The target is a DUF3892 domain-containing protein from an unclassified member of the Chloroflexota. The site is a patch where a helix end and its following loop lie beside strands, and the binder is a nanobody, numbered sequentially along its chain.

Target sequence: MKKNKFDGVLEAVRVDQNDQLLLAKIYEKRGVVWSDHFLVNREDFIQRIKNGNVFVVGTRQYKLGSSFETSDSVQLSLNNEQAYIRLDQENSPSDNLKNLPRF

Starting nanobody: QVQLQESGGGLVMTGGSLRLSCAVSGRTSGDFVMAWFRQAPGKEREFVSGMSANGGRTYSADSVKDRFTISRDKTKNTVYLQMNSLKPEDTAVYYCAATISWLAIRRGGSSGVDYWGQGTQVTVSS

Predicted complex (target, then binder):
Amino acid sequence: MKKNKFDGVLEAVRVDQNDQLLLAKIYEKRGVVWSDHFLVNREDFIQRIKNGNVFVVGTRQYKLGSSFETSDSVQLSLNNEQAYIRLDQENSPSDNLKNLPRF
Amino acid sequence: QVQLQESGGGLVMTGGSLRLSCAVSGRTSGDFVMAWFRQAPGKEREFVSGMSANGGRTYSADSVKDRFTISRDKTKNTVYLQMNSLKPEDTAVYYCAATISWLAIRRGGSSGVDYWGQGTQVTVSS
């Protein structure tokens, strides 16, 4: 299990008909505490990542003394001057959101 | 299409200072995580310093963090590397880099860079 420092957690996504991200349901770190979840649109989410916030996929967990159970790091890929959101290391002109919960 | 052009390199004595410039054209530098890398002869290209797209976060390699500072002038669309207390081991070609992947910068790897400049030589003599 990788232990990565992270500034935000991506819990779920709303997608368009092509499975491309429209809204991200996220938590963000605010000092020493975490926010409750909130929604941001695609452009806002991308900008948060560009501004140095490290996001991982996860769910909030209370039972084990940890706030989150986490998995993949969220990456941006640049293709034809467009940014795409990917949970893998591939550089394709589309989002790859894997099995992230959809809402 | 983004172009990066470095300038400001040259010969400097040990203990001296230089400021490198990276002119960004085609797009604003604020669209990218901006970074400096360097490559000494016979070595792999290595991360030096980086800055988030809004300039709110910076990260520098341990070997330079007390001596080098990355900054930006938004009106000139130019990124700088201020290099102080230069040592012979700082001799290298310095490259400006742009990426949308902050994680690649945090890891110090060059494989996640989207655009490279052509480089500027810095030579530090004894």

At the start, the nanobody's CDR2 meets target K50, N51, G52, N53 and D7, while CDR3 reaches target V54 and the strand from L76 to L78. All structures and binding effects described here are computed, and none is measured. Each trial modifies the parent, the best design so far. Residues belong to the binder unless marked as the target's.

## Trial 1: CDR1 and CDR2

R27T+D31Y+S52G+R57W is expected to hurt badly. In the parent, R57 forms a salt bridge with target D7, S52 hydrogen-bonds to the backbone of target N51, and the D31 backbone bonds to target K50. The variant has no reliable pose. Losing the salt bridge and the serine hydroxyl plausibly outweighs removing R27's charge from beside target K50.

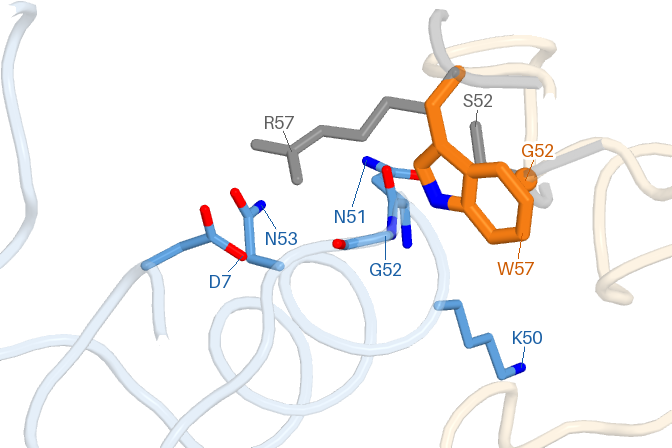
R57W and S52G, overlaid on the parent's pose near target D7, N51 and G52, with old side chains gray, new ones orange and target residues blue. Here and below, any dashes link polar atoms that lie close in one sampled model; the text follows the consensus of the predictions, so the two can differ.

## Trial 2: Positions 57 and 109

R57K+G109S ranks better and becomes the parent. Lysine keeps the salt bridge to target D7 and both the packing and hydrogen bond at target G52, giving up the bond to target N53. Position 109 has no steady contact before or after. R27 no longer lies close to the like-charged target K50, which may contribute, though neither swap is tested alone.

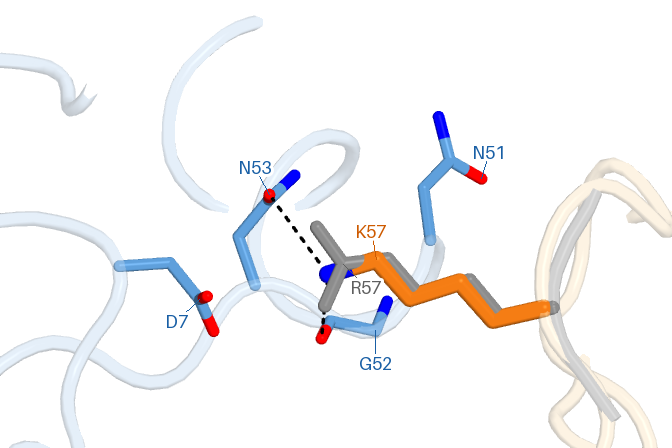
R57K beside target D7, G52 and N53.

## Trial 3: CDR1 and CDR3

F32Y+I100T+L103M+Y115M is computed to be strongly unfavorable. The parent's I100 rests against target K50, L76, S77, L78 and A83, L103 against target V54 and Q75, and Y115 against target L78, which F32 grazes. No dependable pose remains. Threonine's hydroxyl may suit this largely nonpolar surface poorly, but three neighboring contacts change with it.

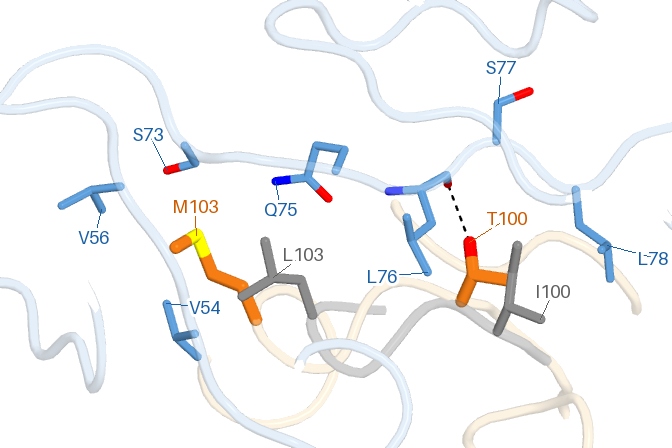
I100T and L103M among target V54, Q75, L76 and L78.

## Trial 4: All three CDRs

With R27W+A53S+D114H, the design ranks far worse. S53 keeps alanine's contacts with target K50 and adds hydrogen bonds to target Q47, K50 and N51. H114 still packs on target L78, while W27 loses arginine's faint touch on target E81. Elsewhere, the backbone bonds from Q1 to target E81 and from N54 to target N51 disappear. New hydrogen bonds need not be a net gain, although these contacts do not clearly explain so large a drop.

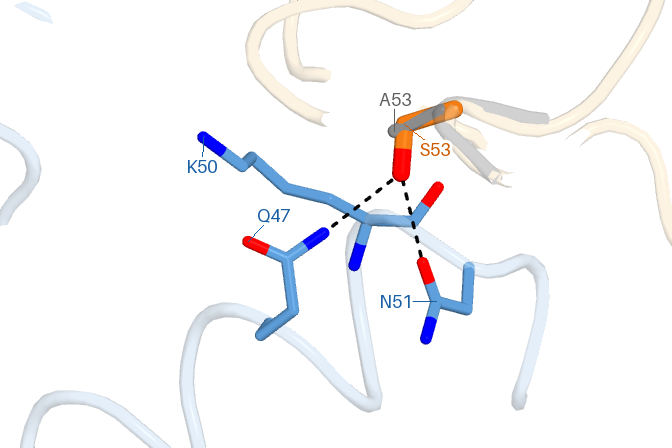
A53S with target Q47, K50 and N51.

## Trial 5: Positions 54, 100 and 102

N54Q+I100Y+W102S makes binding much less likely, by the model, and leaves the pose uncertain. In the parent, N54 lies against target N51, and W102 covers target G52 and hydrogen-bonds to its backbone. Glycine leaves backbone exposed for a flat ring to cover, a role serine can hardly fill. Tyrosine may also crowd the space that I100 occupies.

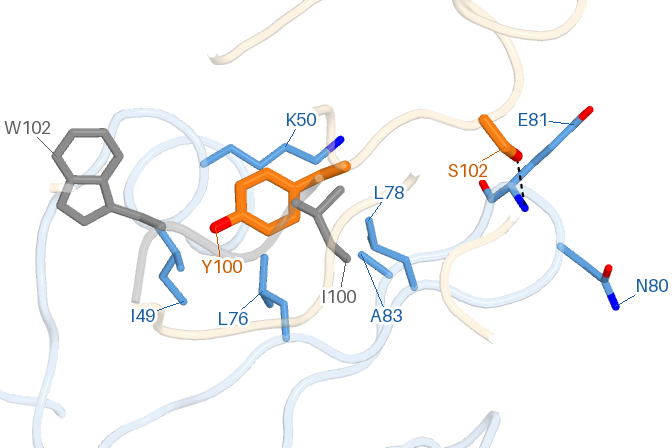
I100Y and W102S near target I49, K50, L76 and L78.

## Trial 6: Two CDR3 positions

I100F+W102P is expected to hurt severely. The parent's contacts with the target's L76 strand and G52 give way to an uncertain pose. Both replacements are nonpolar, so hydrophobicity alone seems insufficient: phenylalanine is bulkier than isoleucine, and proline has neither tryptophan's broad ring nor its hydrogen-bond donor.

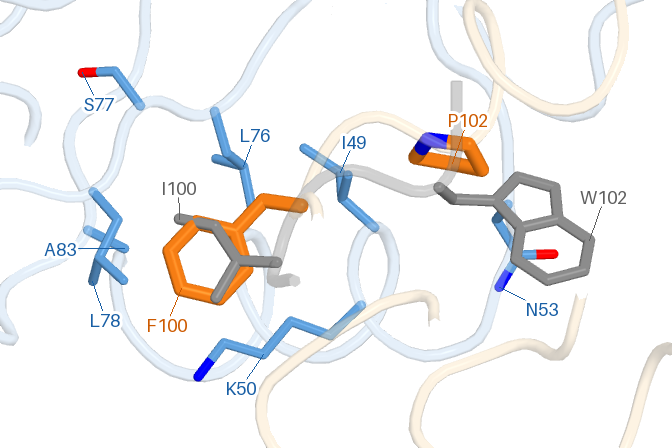
I100F and W102P near target K50, L76, L78 and A83.

## Trial 7: Four loop positions

The set F32W+A53D+W102T+R106Q ranks far worse, with no credible pose. F32 and R106 only graze the target in the parent, whereas A53 sits against target K50, backbone bonded to backbone. Aspartate might seem a match for that lysine, but it could be hard to accommodate so close in. The simultaneous loss of W102's ring is another possible cause.

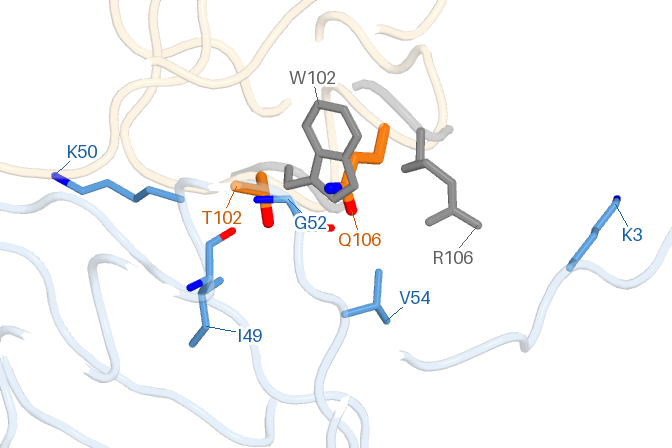
W102T and R106Q, overlaid on the parent's pose near target K50, G52 and V54.

## Trial 8: CDR2 and CDR3

S52Q+K57M+W102Y+R107H is computed to be highly unfavorable, and its placement is unresolved. Methionine resembles K57 in length but cannot form its salt bridge with target D7. Glutamine adds bulk where S52 meets target N51, and tyrosine moves the donor that W102 offers target G52. R107 only brushes target Q75, making it a less obvious suspect.

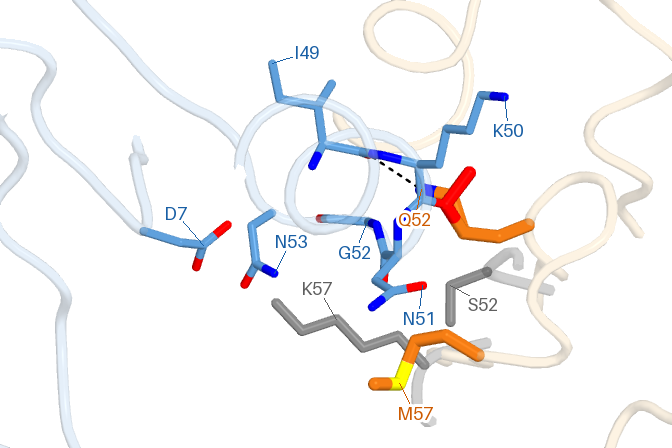
S52Q and K57M beside target D7, N51 and G52.

## Trial 9: Positions 52, 54, 103 and 114

By the model, S52R+N54S+L103I+D114I is far less likely to bind. The swaps alter both S52 and N54 at target N51, along with packing on target V54, Q75 and L78, and no firm pose emerges. Arginine may be too large for serine's place, while isoleucine branches closer to the backbone than L103 does.

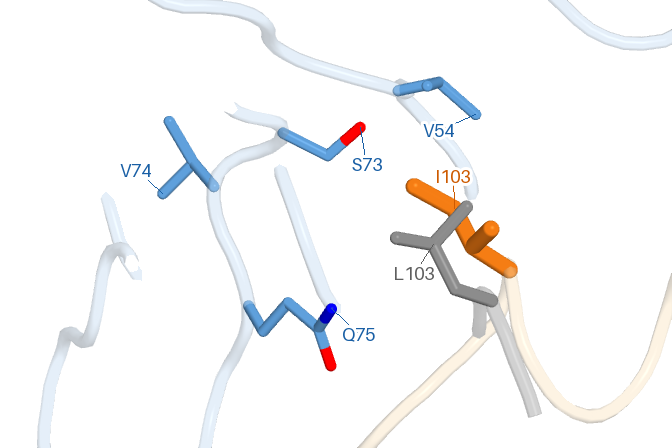
L103I, overlaid on the parent's pose near target V54 and Q75.

## Trial 10: CDR1 and the CDR3 stretch

T28S+I100V+S101D+R107Q is expected to help and is carried forward. S101 only grazed target L76, but D101 packs on target Q75 and L76 and hydrogen-bonds to the L76 backbone. V100 keeps isoleucine's contacts except target A83. S28 has no steady contact, and Q107 brushes target N4 instead of Q75. The new hold on the strand is a plausible source of the gain, which comes despite R27 again approaching target K50.

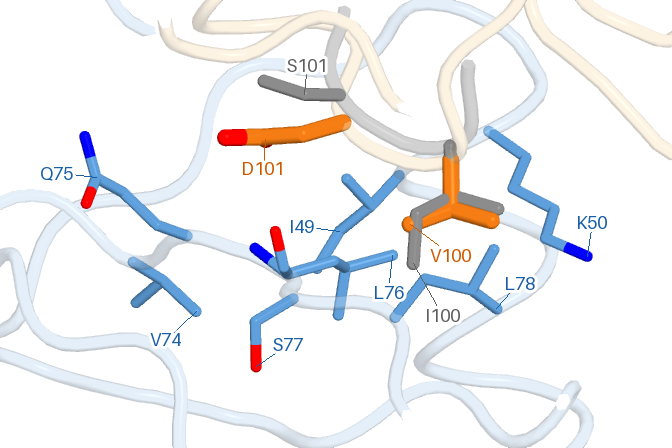
I100V and S101D along target Q75, L76, S77 and L78.

## Trial 11: Positions 59, 101, 114 and 115

Y59G+D101F+D114S+Y115D ranks much worse and yields no trustworthy pose. Phenylalanine cannot supply a side-chain hydrogen bond to the backbone of target L76. The swaps also replace D114 and Y115, both packed on target L78, so two holds on the same strand may be weakened. Y59 had no steady target contact.

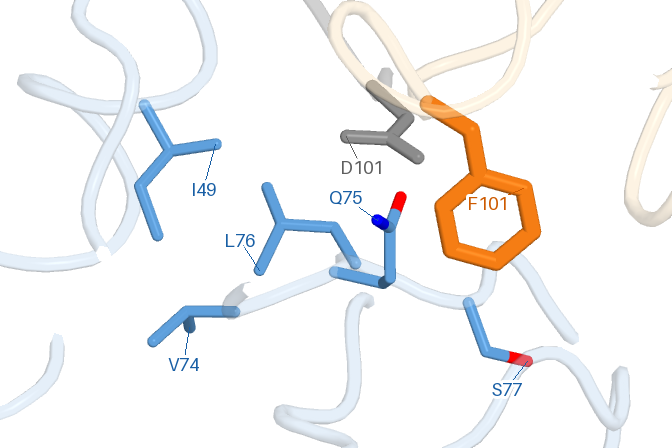
D101F beside target V74, Q75 and L76.

## Trial 12: Positions 54, 101 and 103

The computed effect of N54K+D101L+L103T is very unfavorable, with the pose in doubt. Leucine approximates the shape of D101 without its polarity, and threonine offers target V54 and Q75 less surface than L103 does. Lysine also puts a positive charge where N54 meets target N51, next to target K50. Any of these could contribute.

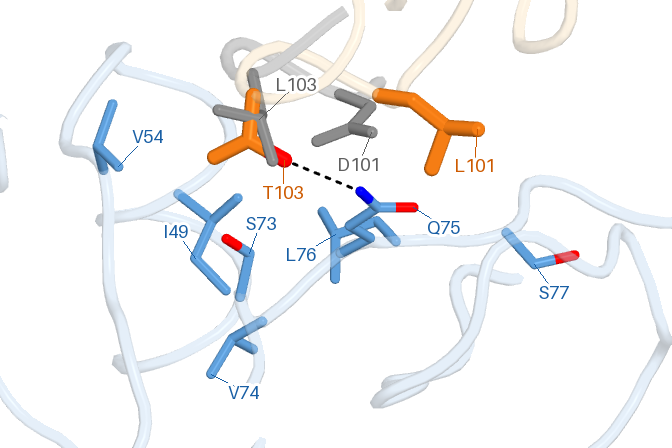
L103T and D101L near target V54, Q75 and L76.

## Trial 13: Positions 33, 108 and 110

V33P+G108E+S110V is more likely to bind, by the model, and becomes the parent. Proline packs on target K50 as valine did, E108 gains a faint contact with target K2, and position 110 still has no steady contact. F32 now packs on target L78 and R27 no longer crowds target K50, although D31 and V100 lose their contacts with that lysine. Proline may reshape or stiffen CDR1, but its effect is not isolated.

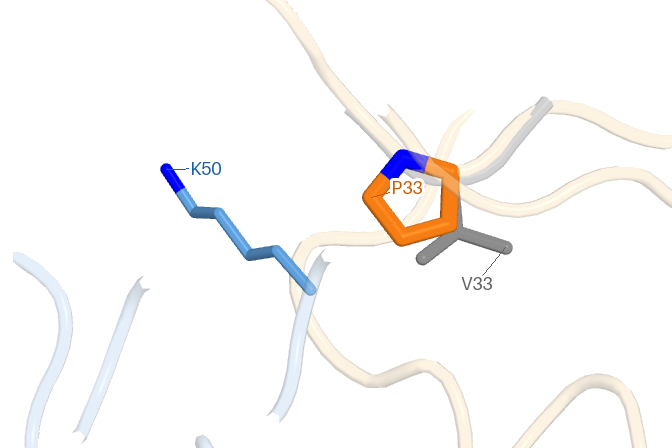
V33P against target K50.

## Trial 14: Positions 52, 57 and 102

S52Q+K57Q+W102N is expected to do considerable harm, and no secure pose is found. In this parent, W102 packs on target I49 as well as G52, and S52 rests on target N51. The three amides can hydrogen-bond, but none reproduces tryptophan's surface, serine's small size or the charge that K57 presents to target D7.

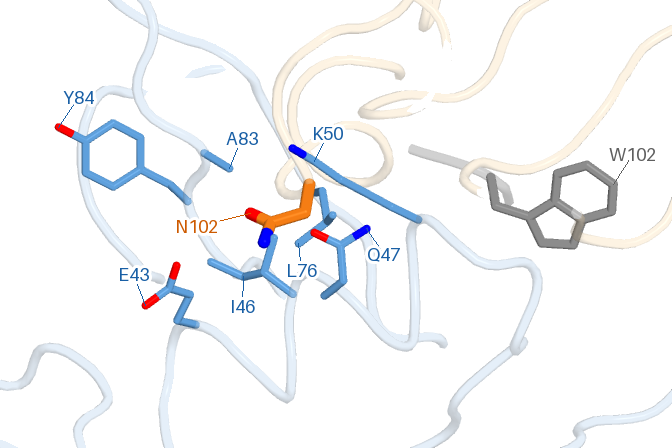
W102N, overlaid on the parent's pose with target I46, Q47, K50 and L76.

## Trial 15: Positions 28 and 57

S28K+K57Y ranks far below the parent and lacks a reliable pose. S28 has no steady target contact, so suspicion falls on losing the salt bridge from K57 to target D7, though an indirect effect of K28 remains possible. Every neutral replacement at position 57 has accompanied a large predicted loss.

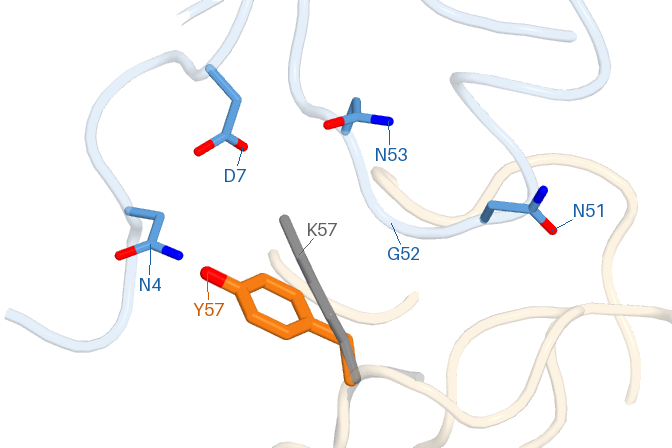
K57Y, overlaid on the parent's pose near target D7, G52 and N53.

## Trial 16: Positions 53, 54, 106 and 114

For A53I+N54Q+R106K+D114Y, binding is much less likely by the model, and the pose is unsettled. Larger side chains at 53 and 54 may disturb their backbone hydrogen bonds to target K50 and N51. Tyrosine also adds bulk where D114 meets target L78, while R106 had only brushed target N4 and V54.

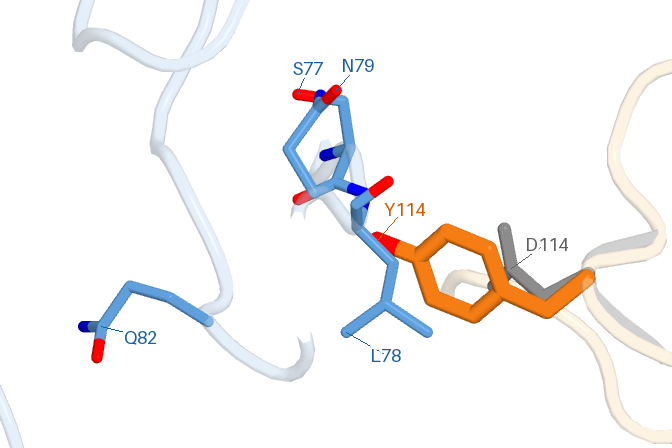
D114Y, overlaid on the parent's pose near target S77, L78 and N79.

## Trial 17: Positions 28, 106, 108 and 114

S28N+R106Y+E108D+D114Y is computed to be sharply unfavorable, leaving no dependable pose. Of the replaced residues, only D114 packs on the target, at L78; the others touch lightly or have no steady contact. D114Y is shared with the previous trial, suggesting a poor fit without isolating it.

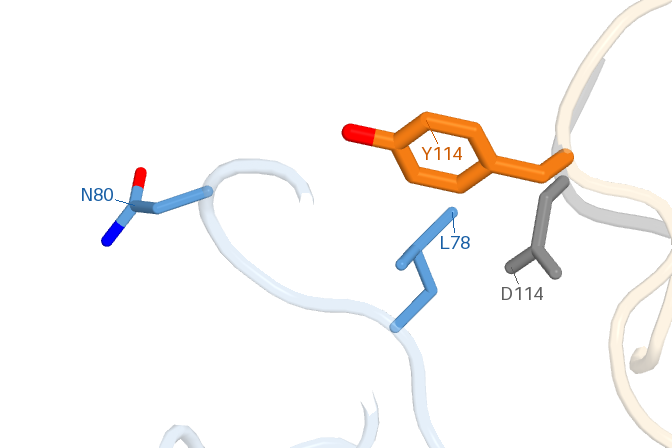
D114Y near target L78 and N80.

## Trial 18: Positions 27, 59 and 103

R27Y+Y59W+L103V ranks considerably worse. Where L103 packed on target V54 and Q75, the shorter valine only skims those residues and target V74. Position 27 still has no steady contact, and position 59 still grazes target K2. Lost reach at 103 is the most visible explanation, and leucine's particular shape may matter too.

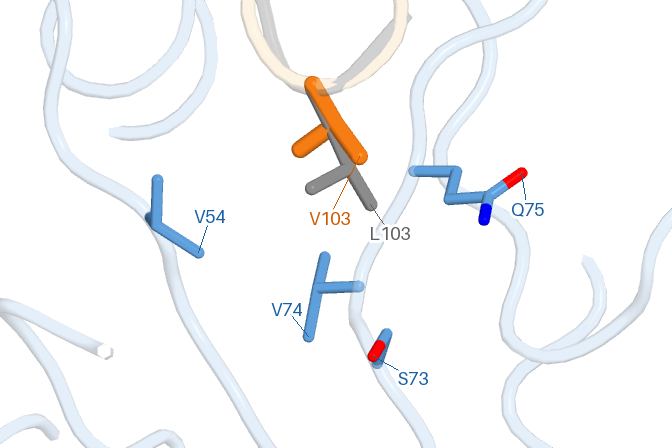
L103V facing target V54, V74 and Q75.

## Trial 19: Positions 54, 101 and 108

N54S+D101V+E108Q is expected to hurt greatly, and the pose becomes uncertain. Serine shortens the side chain lying on target N51, and glutamine removes a charge near target K2. Valine, like phenylalanine and leucine before it, has no polar group to continue D101's bond to the backbone of target L76.

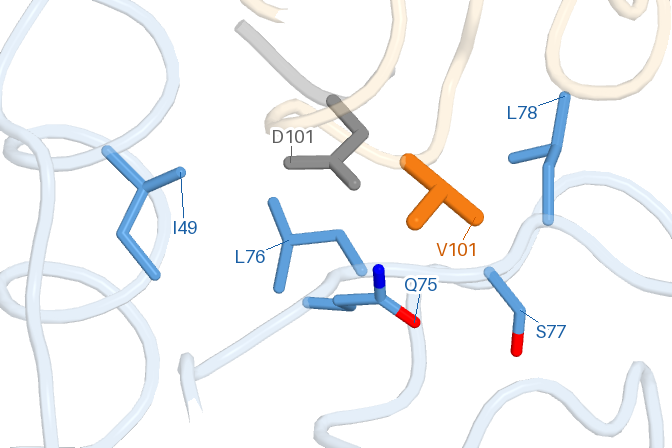
D101V, overlaid on the parent's pose near target Q75, L76 and S77.

## The resulting design

The best design comes from trial 13 and combines T28S+V33P+R57K+I100V+S101D+R107Q+G108E+G109S+S110V. It ranks far better than the start, and its predicted interface is confident.

Final nanobody: QVQLQESGGGLVMTGGSLRLSCAVSGRSSGDFPMAWFRQAPGKEREFVSGMSANGGKTYSADSVKDRFTISRDKTKNTVYLQMNSLKPEDTAVYYCAATVDWLAIRQESVSGVDYWGQGTQVTVSS

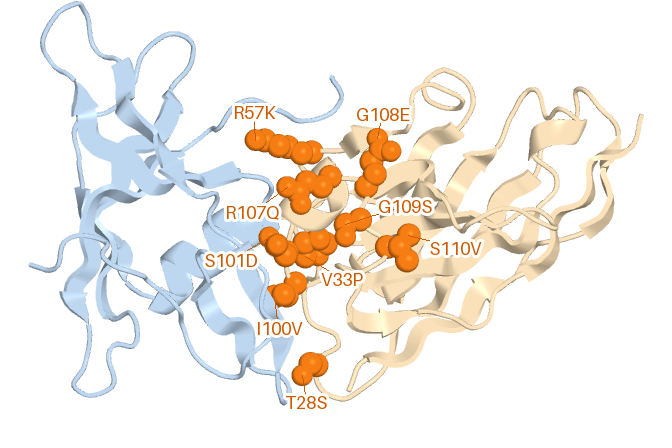
The final complex, with the target pale blue, the binder pale orange and side chains that differ from the start as orange spheres.

## What this target wants

Around the target's helix end, the predictions favor a positive side chain at 57 for target D7 and tryptophan at 102 over target I49 and G52. Compact S52, A53 and N54 fit against target K50 and N51, with the latter two hydrogen-bonding through their backbones. P33 adds packing on target K50.

Along the strands, they favor a branched aliphatic residue at 100, a polar acceptor such as aspartate at 101 for the target L76 backbone, and leucine at 103 against target V54 and Q75. F32, V100, D114 and Y115 gather around target L78.

The predictions disfavor neutralizing 57, replacing W102, enlarging the residues at 52 to 54, putting an aromatic ring or hydroxyl at 100, making 101 nonpolar, and changing L103 or D114. Because every trial combines swaps, these preferences are inferred from recurring patterns.